# Binder mutations at the surface of a PssE/Cps14G glycosyltransferase

The target is a PssE/Cps14G family polysaccharide biosynthesis glycosyltransferase from Vibrionaceae.

Target sequence: MIKFLCTVGTTPFPSLIEYITVNFDNEVNDIFLQSAIKTNTKFIKSVDYVDNIGEYIDNYDVIVTHAGAGSIYSLLELHKKIIVVPNLERDDKHQFDISKYIEENNYGIVCWDINNLKKCIDEIEGLIFDEYEKRFFFKAEEIKGIIDND

Starting minibinder: SDELVELVKEVIITELKKIKASKKPVSSEEMAKKLLDGLREYIEKKLSKNISRDDYQISIGFIFQFVEEWNN

Here is the predicted structure of the unmutated complex.
Amino acid sequence: MIKFLCTVGTTPFPSLIEYITVNFDNEVNDIFLQSAIKTNTKFIKSVDYVDNIGEYIDNYDVIVTHAGAGSIYSLLELHKKIIVVPNLERDDKHQFDISKYIEENNYGIVCWDINNLKKCIDEIEGLIFDEYEKRFFFKAEEIKGIIDND
Amino acid sequence: SDELVELVKEVIITELKKIKASKKPVSSEEMAKKLLDGLREYIEKKLSKNISRDDYQISIGFIFQFVEEWNN
Repeated sequence: MIKFLCTVGTTPFPSLIEYITVNFDNEVNDIFLQSAIKTNTKFIKSVDYVDNIGEYIDNYDVIVTHAGAGSIYSLLELHKKIIVVPNLERDDKHQFDISKYIEENNYGIVCWDINNLKKCIDEIEGLIFDEYEKRFFFKAEEIKGIIDND
Repeated sequence: SDELVELVKEVIITELKKIKASKKPVSSEEMAKKLLDGLREYIEKKLSKNISRDDYQISIGFIFQFVEEWNN
């Protein structure tokens, strides 16, 4: 049984959604898809948007995600096994850089080619990742003082 | 390195002043995006030499850590 949650954030990611709907079957798998668009995927459990994606994320150990800053920030805090699929067809500079950050720090794996996603999912259970560790080198209070109002 | 910490701090201060001037509240996600955009712009337009890829990756980590500390 393959078990993962996929989230694409607020921007449509049609190629990722199509890959998942073609290559996986919820009859024998446990897959949840947050797709940002209304999708006709009766064989894959999906929603376009949810108020609290965190409640769904809690039920899954493996998270497939786009390389959005907010998504990555939240998932690193939860210590989930993550597969990052960068959406390079729109704003490459953020998602490329974030994906490299994940890969070079061994916080997860990056699926640079969507066609390899099933392989990434099959292999991730056997992989061990480094734990994201907070290290703060300056105080938020110092910066608030400089800004005067924040 | 201390030099890198000061670079990231300067970027953070610059972008937070812009957010304050706009008087629009921003989520942690929007703040992270703005800080990452500011980092890239600073490197491309303000530095006289290329930053190493390792230092750039460390800087991204500093930004994630800052956004968490700011919101806690």

All structures and outcomes here are computer predictions, with nothing measured in the laboratory.

## The binder's first helix

Problem: The starting binder is the first template, meaning the best design so far. It cannot be placed reliably on the target, so V5 in helix 1 has no known contacts. What is your verdict on V5I: a help, a hindrance, or neither for predicted binding?

Solution: Neither, really. The placement remains uncertain, and the template stays. A somewhat larger hydrocarbon side chain apparently offers no new anchor.

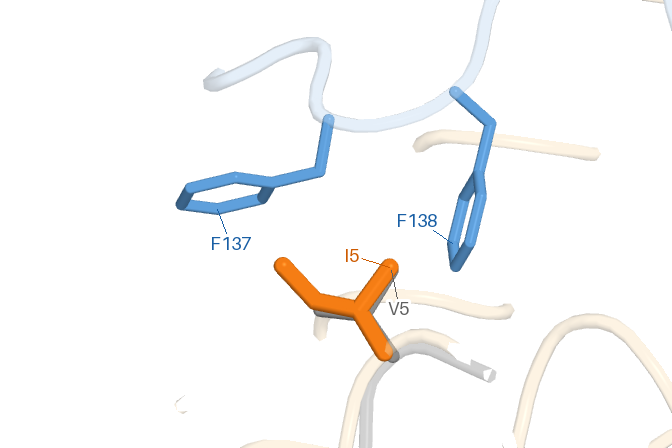
V5I near target F137 and F138, with the old side chain in gray, the new one in orange and target residues in blue. Dashes in these pictures mark polar contacts in a single prediction; the discussion ignores those that don't recur across predictions.

Problem: Starting again from V5, with its undefined contacts, does predicted binding get worse or better with V5Q?

Solution: Better, most likely, and V5Q enters the template. Q5 hydrogen-bonds to the backbone of target F136 and F138 and rests against target F137 and K139. Its amide can pair with exposed backbone groups, as valine and isoleucine side chains cannot, which probably helps settle the binder on this loop.

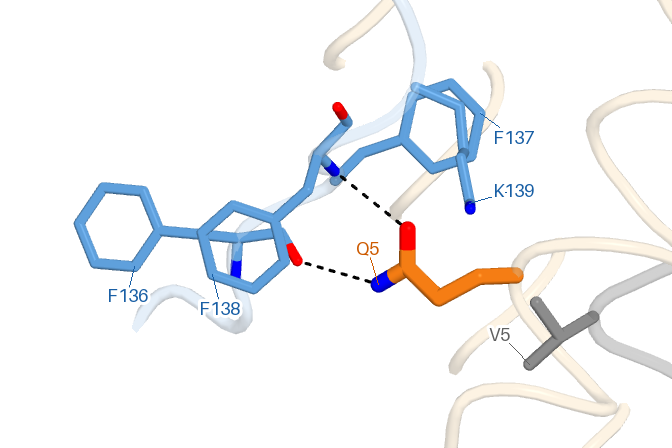
V5Q with target F136, F137, F138 and K139.

## Helix 2 and the far end of helix 1

Problem: Binder E29, in helix 2, only grazes target T10, T11 and H66. Is the E29L variant predicted to bind more tightly than the template?

Solution: No, about as tightly, so E29 stays. L29 merely brushes target T10, probably leaving leucine little surface to bury. Elsewhere, binder R53 gains a salt bridge to target D97 and binder L36 leaves target H94, with no evident benefit overall.

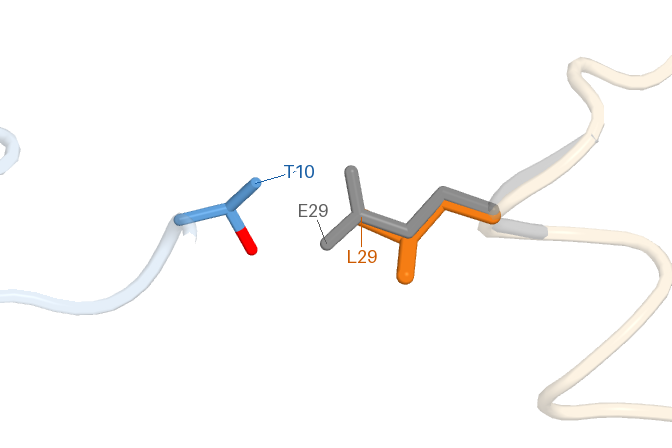
E29L near target T10, with the old binder laid onto the new pose.

Problem: Binder K20, in helix 1, hydrogen-bonds to the backbone of target I147 and D150. Does K20Q improve predicted recognition of the target?

Solution: No, recognition is essentially unaffected, and K20 remains. The shorter Q20 loses those bonds and scarcely reaches target I147, which binder K17 now contacts. Bonds to the target's very end may be too exposed to count for much.

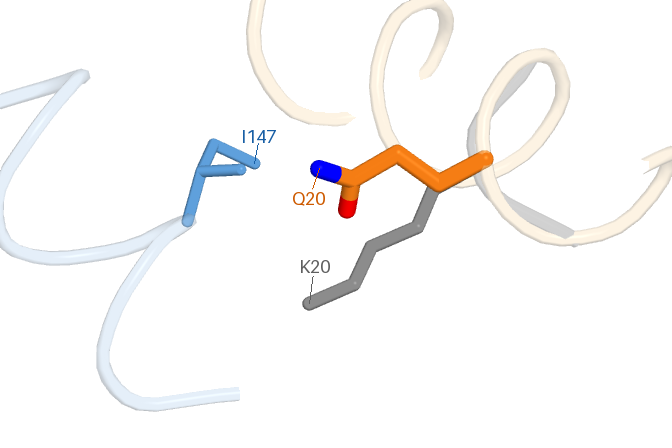
K20Q near target I147, with the old binder laid onto the new pose.

## Along helix 1

Problem: Binder K9 lies against target K139, E142 and I143, forming a salt bridge with E142. What is the net effect of K9H on predicted binding?

Solution: No real net effect, so the template keeps K9. H9 still touches target K139 and I143, and a hydrogen bond to E142 replaces the salt bridge. Binder E6 also no longer sits close to the like charge of target E142, which may offset the loss.

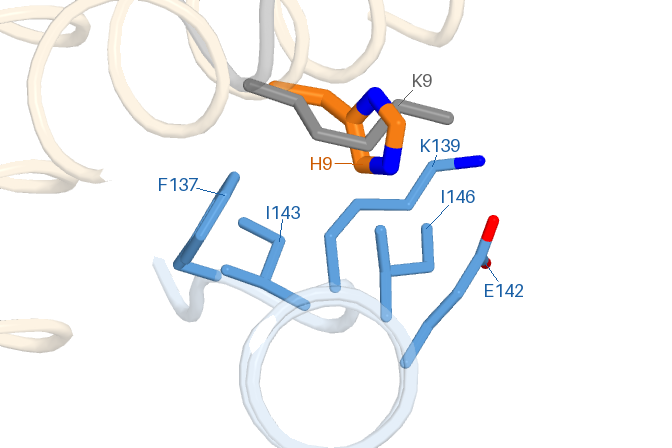
K9H among target F137, K139, E142, I143 and I146.

Problem: Binder V8 leans on target F137. With V8A, is the binder expected to become less sticky toward the target?

Solution: No, about equally sticky, and V8 is retained. A8 still reaches target F137, suggesting that a methyl group is enough for this contact.

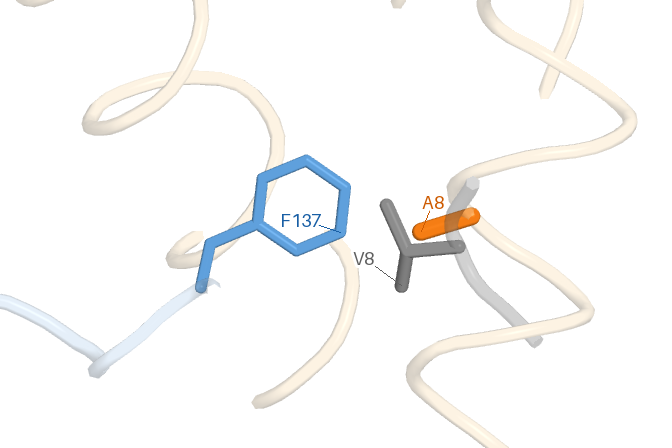
V8A beside target F137.

Problem: Binder Q5 bonds to the backbone of target F136 and F138 and touches F137 and K139. Could you give me your verdict on Q5L for predicted binding?

Solution: A hindrance, so Q5 stays. L5 contacts only target F138, and the binder shifts. New packing on target F138 and I147 comes with the loss of binder E6's salt bridge to target K139 and binder V8's contact with target F137. Leucine is near glutamine in size, so the missing amide is the likely cause.

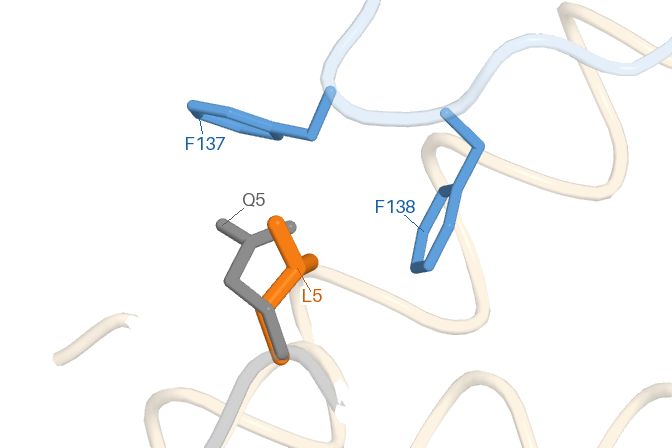
Q5L near target F137 and F138, with the old binder laid onto the new pose.

Problem: Q5F puts an aromatic ring in place of that backbone-bonding glutamine, beside the target's phenylalanines. Does predicted binding get worse or better?

Solution: Worse, most likely, and the template is unchanged. F5 touches only target F138, and the binder again shifts, losing the same E6 and V8 contacts, though binder K17 gains a salt bridge to target D150. Even among aromatic neighbors, position 5 seems to need hydrogen bonding more than hydrophobic bulk.

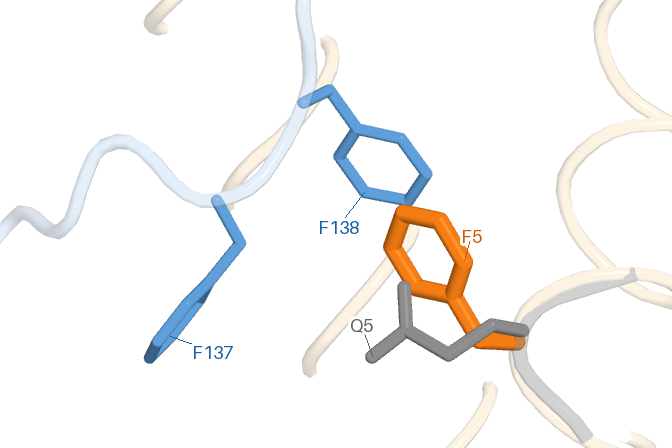
Q5F near target F137 and F138, with the old binder laid onto the new pose.

Problem: Binder K20 reaches the backbone of target I147 and D150. Is K20R, which keeps the positive charge, predicted to bind more tightly than the template?

Solution: No, about as tightly, so K20 stays. R20 lies against target I147 without the backbone bonds. With lysine, glutamine and arginine all faring alike, those bonds look dispensable.

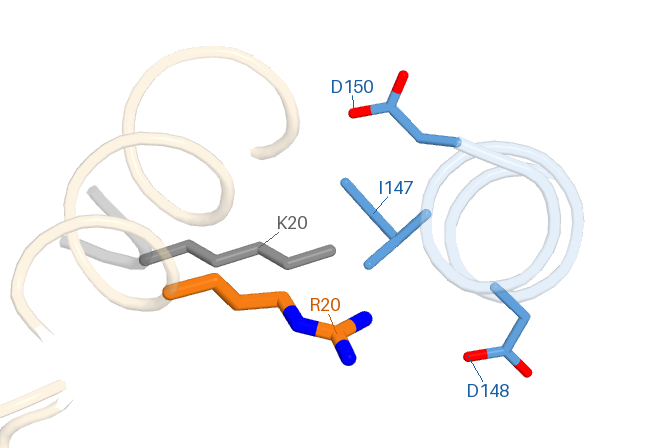
K20R with target I147, D148 and D150.

## Helices 2 and 3

Problem: Binder G61, in helix 3, makes only glancing contact with target Y73. Does G61P improve predicted recognition?

Solution: No, recognition is much the same, and G61 remains. P61 packs against target Y73 and Y101, while binder Q5 trades its backbone bonds to target F136 and F138 for one to F137. The added packing may be offset by this rearrangement, or by proline's poor fit within a helix.

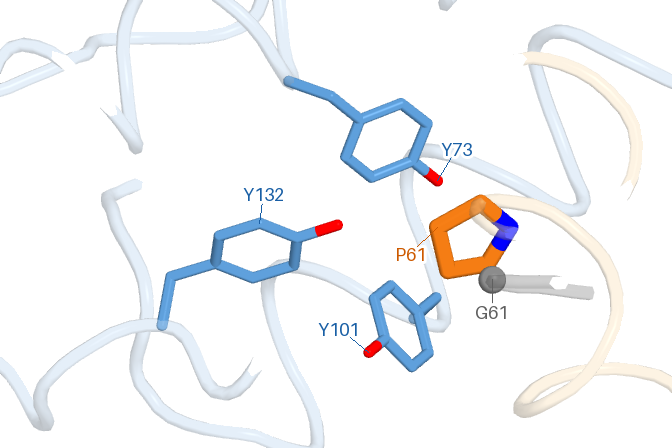
G61P with target Y73, Y101 and Y132.

Problem: Binder R53, in helix 3, rests on target E104 and forms a salt bridge with it. What net effect does R53Y have on predicted binding?

Solution: Next to none, so R53 stays. Y53 keeps the contact without the charge pairing, and binder I60 now meets target D97. The salt bridge probably contributes little, as is common where water can compete.

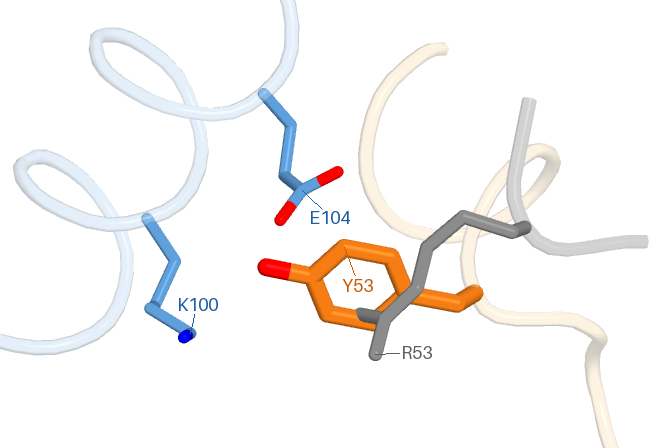
R53Y near target K100 and E104.

Problem: Binder E29 skims target T10, T11 and H66. Does E29W make the binder less sticky in the prediction?

Solution: No, about equally sticky, and E29 is kept. Even tryptophan only brushes target T10. As with leucine, there seems to be no pocket within reach to fill.

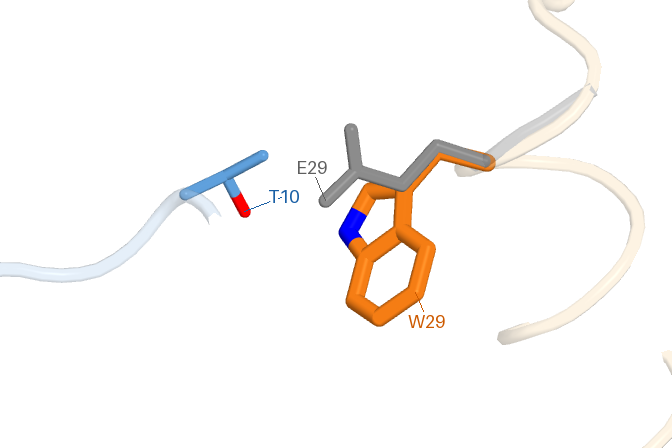
E29W near target T10, with the old binder laid onto the new pose.

Problem: R53E reverses the charge of the binder residue paired with target E104. Is that a help, a hindrance, or neither for predicted binding?

Solution: Neither, really, and R53 remains. E53 hardly meets target E104, which may limit repulsion. Elsewhere, binder E68 gains a salt bridge to target K134, while binder I58 leaves target R135. Position 53 appears tolerant of very different side chains.

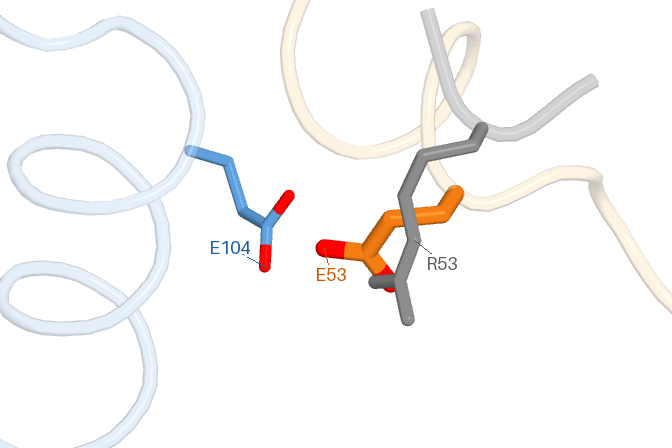
R53E beside target E104.

## The middle of helix 3

Problem: Binder F66 sits against target F137, A140 and I143. Can you tell me whether predicted binding gets worse or better with F66L?

Solution: Far worse, most likely, so F66 stays. The binder can no longer be placed reliably, leaving L66's contacts unknown. Leucine is also hydrophobic, so this patch probably depends on the size and flat shape of the ring.

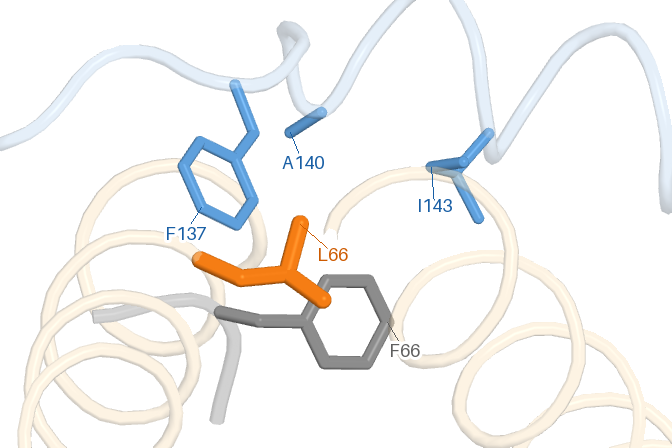
F66L with target F137, A140 and I143.

Problem: Binder Q57 touches target Y101 and hydrogen-bonds to target E104 and N105. Is Q57F predicted to bind more tightly than the template?

Solution: Yes, far more tightly, and Q57F joins V5Q in the template. F57 nestles among target Y73, L76, Y101, I102 and Y132, with a backbone hydrogen bond to Y73. Binder I60 now meets target Y73 too. Burying a ring in this aromatic and aliphatic pocket probably outweighs the lost polar bonds.

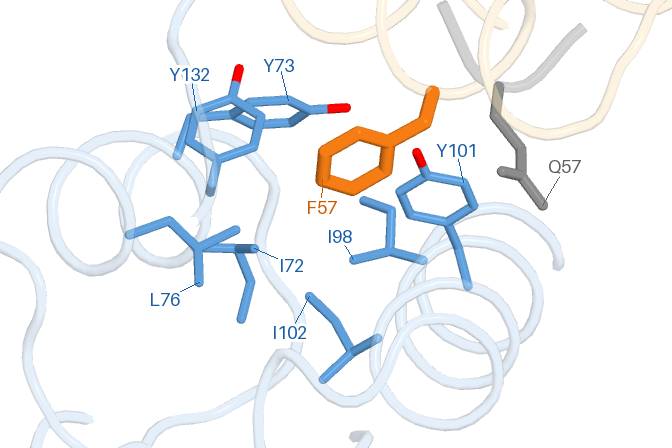
Q57F among target I72, Y73, L76, I98, Y101, I102 and Y132.

Problem: Binder F64 rests on target A69. Does F64V improve predicted recognition?

Solution: Yes, recognition improves, and the template takes on F64V. V64 keeps the contact with target A69. Binder R40 and Q65 gain contacts with target H94 and K134, respectively, and binder E69 is no longer near the like charge of target E141. The smaller side chain may let the helix seat more comfortably.

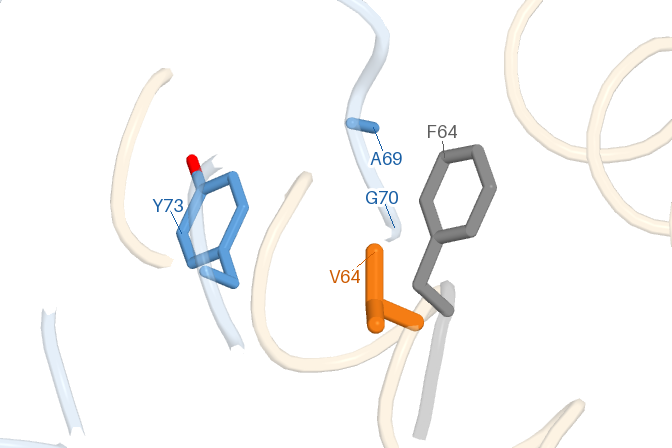
F64V beside target A69, G70 and Y73.

## Where helix 2 meets the target

Problem: Binder R40 lies along target K93 and H94 and forms a salt bridge with target D97. What is the net effect of R40L on predicted binding?

Solution: No appreciable net effect, so R40 stays. L40 retains only target H94. Binder F57 gains contact with target D97, while binder R53 and D54 lose target Y101. The contacts do not clearly explain why these losses cost so little.

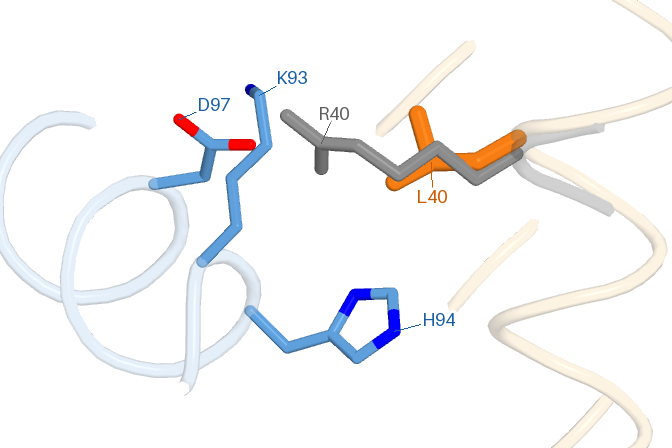
R40L with target K93, H94 and D97.

## What the target wants from a binder

The best design overall is V5Q+Q57F+F64V. It has a confidently modelled interface and is predicted to bind far better than the starting binder.

Its sequence: SDELQELVKEVIITELKKIKASKKPVSSEEMAKKLLDGLREYIEKKLSKNISRDDYFISIGFIVQFVEEWNN

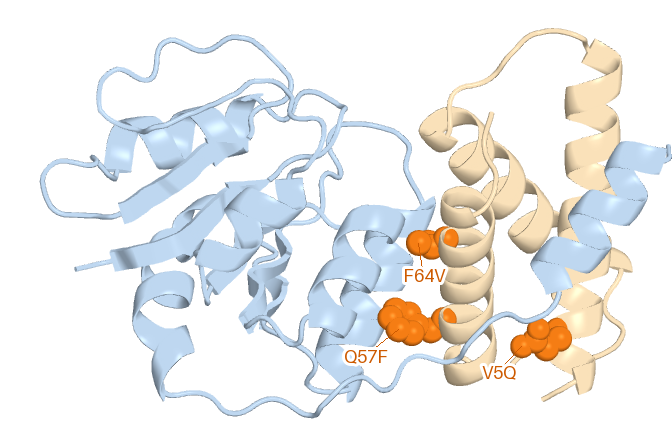
The whole final complex, with the target in pale blue, the binder in pale orange and side chains that differ from the start as orange spheres.

The predictions favor a binder held at three main positions. Position 5 calls for glutamine, whose amide bonds to the backbone of the target's F136–F138 loop. Position 57 favors phenylalanine in the pocket formed by target Y73, L76, Y101, I102 and Y132. Position 66 needs its phenylalanine against target F137, A140 and I143. At position 64, facing target A69, compact valine is preferred to a bulky ring.

The predictions argue against hydrophobic side chains at position 5 and against shrinking F66 to leucine. The mutations tried at binder positions 8, 9, 20, 29, 40, 53 and 61 make little difference, even when they remove a salt bridge. Added hydrophobic bulk is expected to pay where the target has a pocket to receive it, and to do little at the fringe of the interface.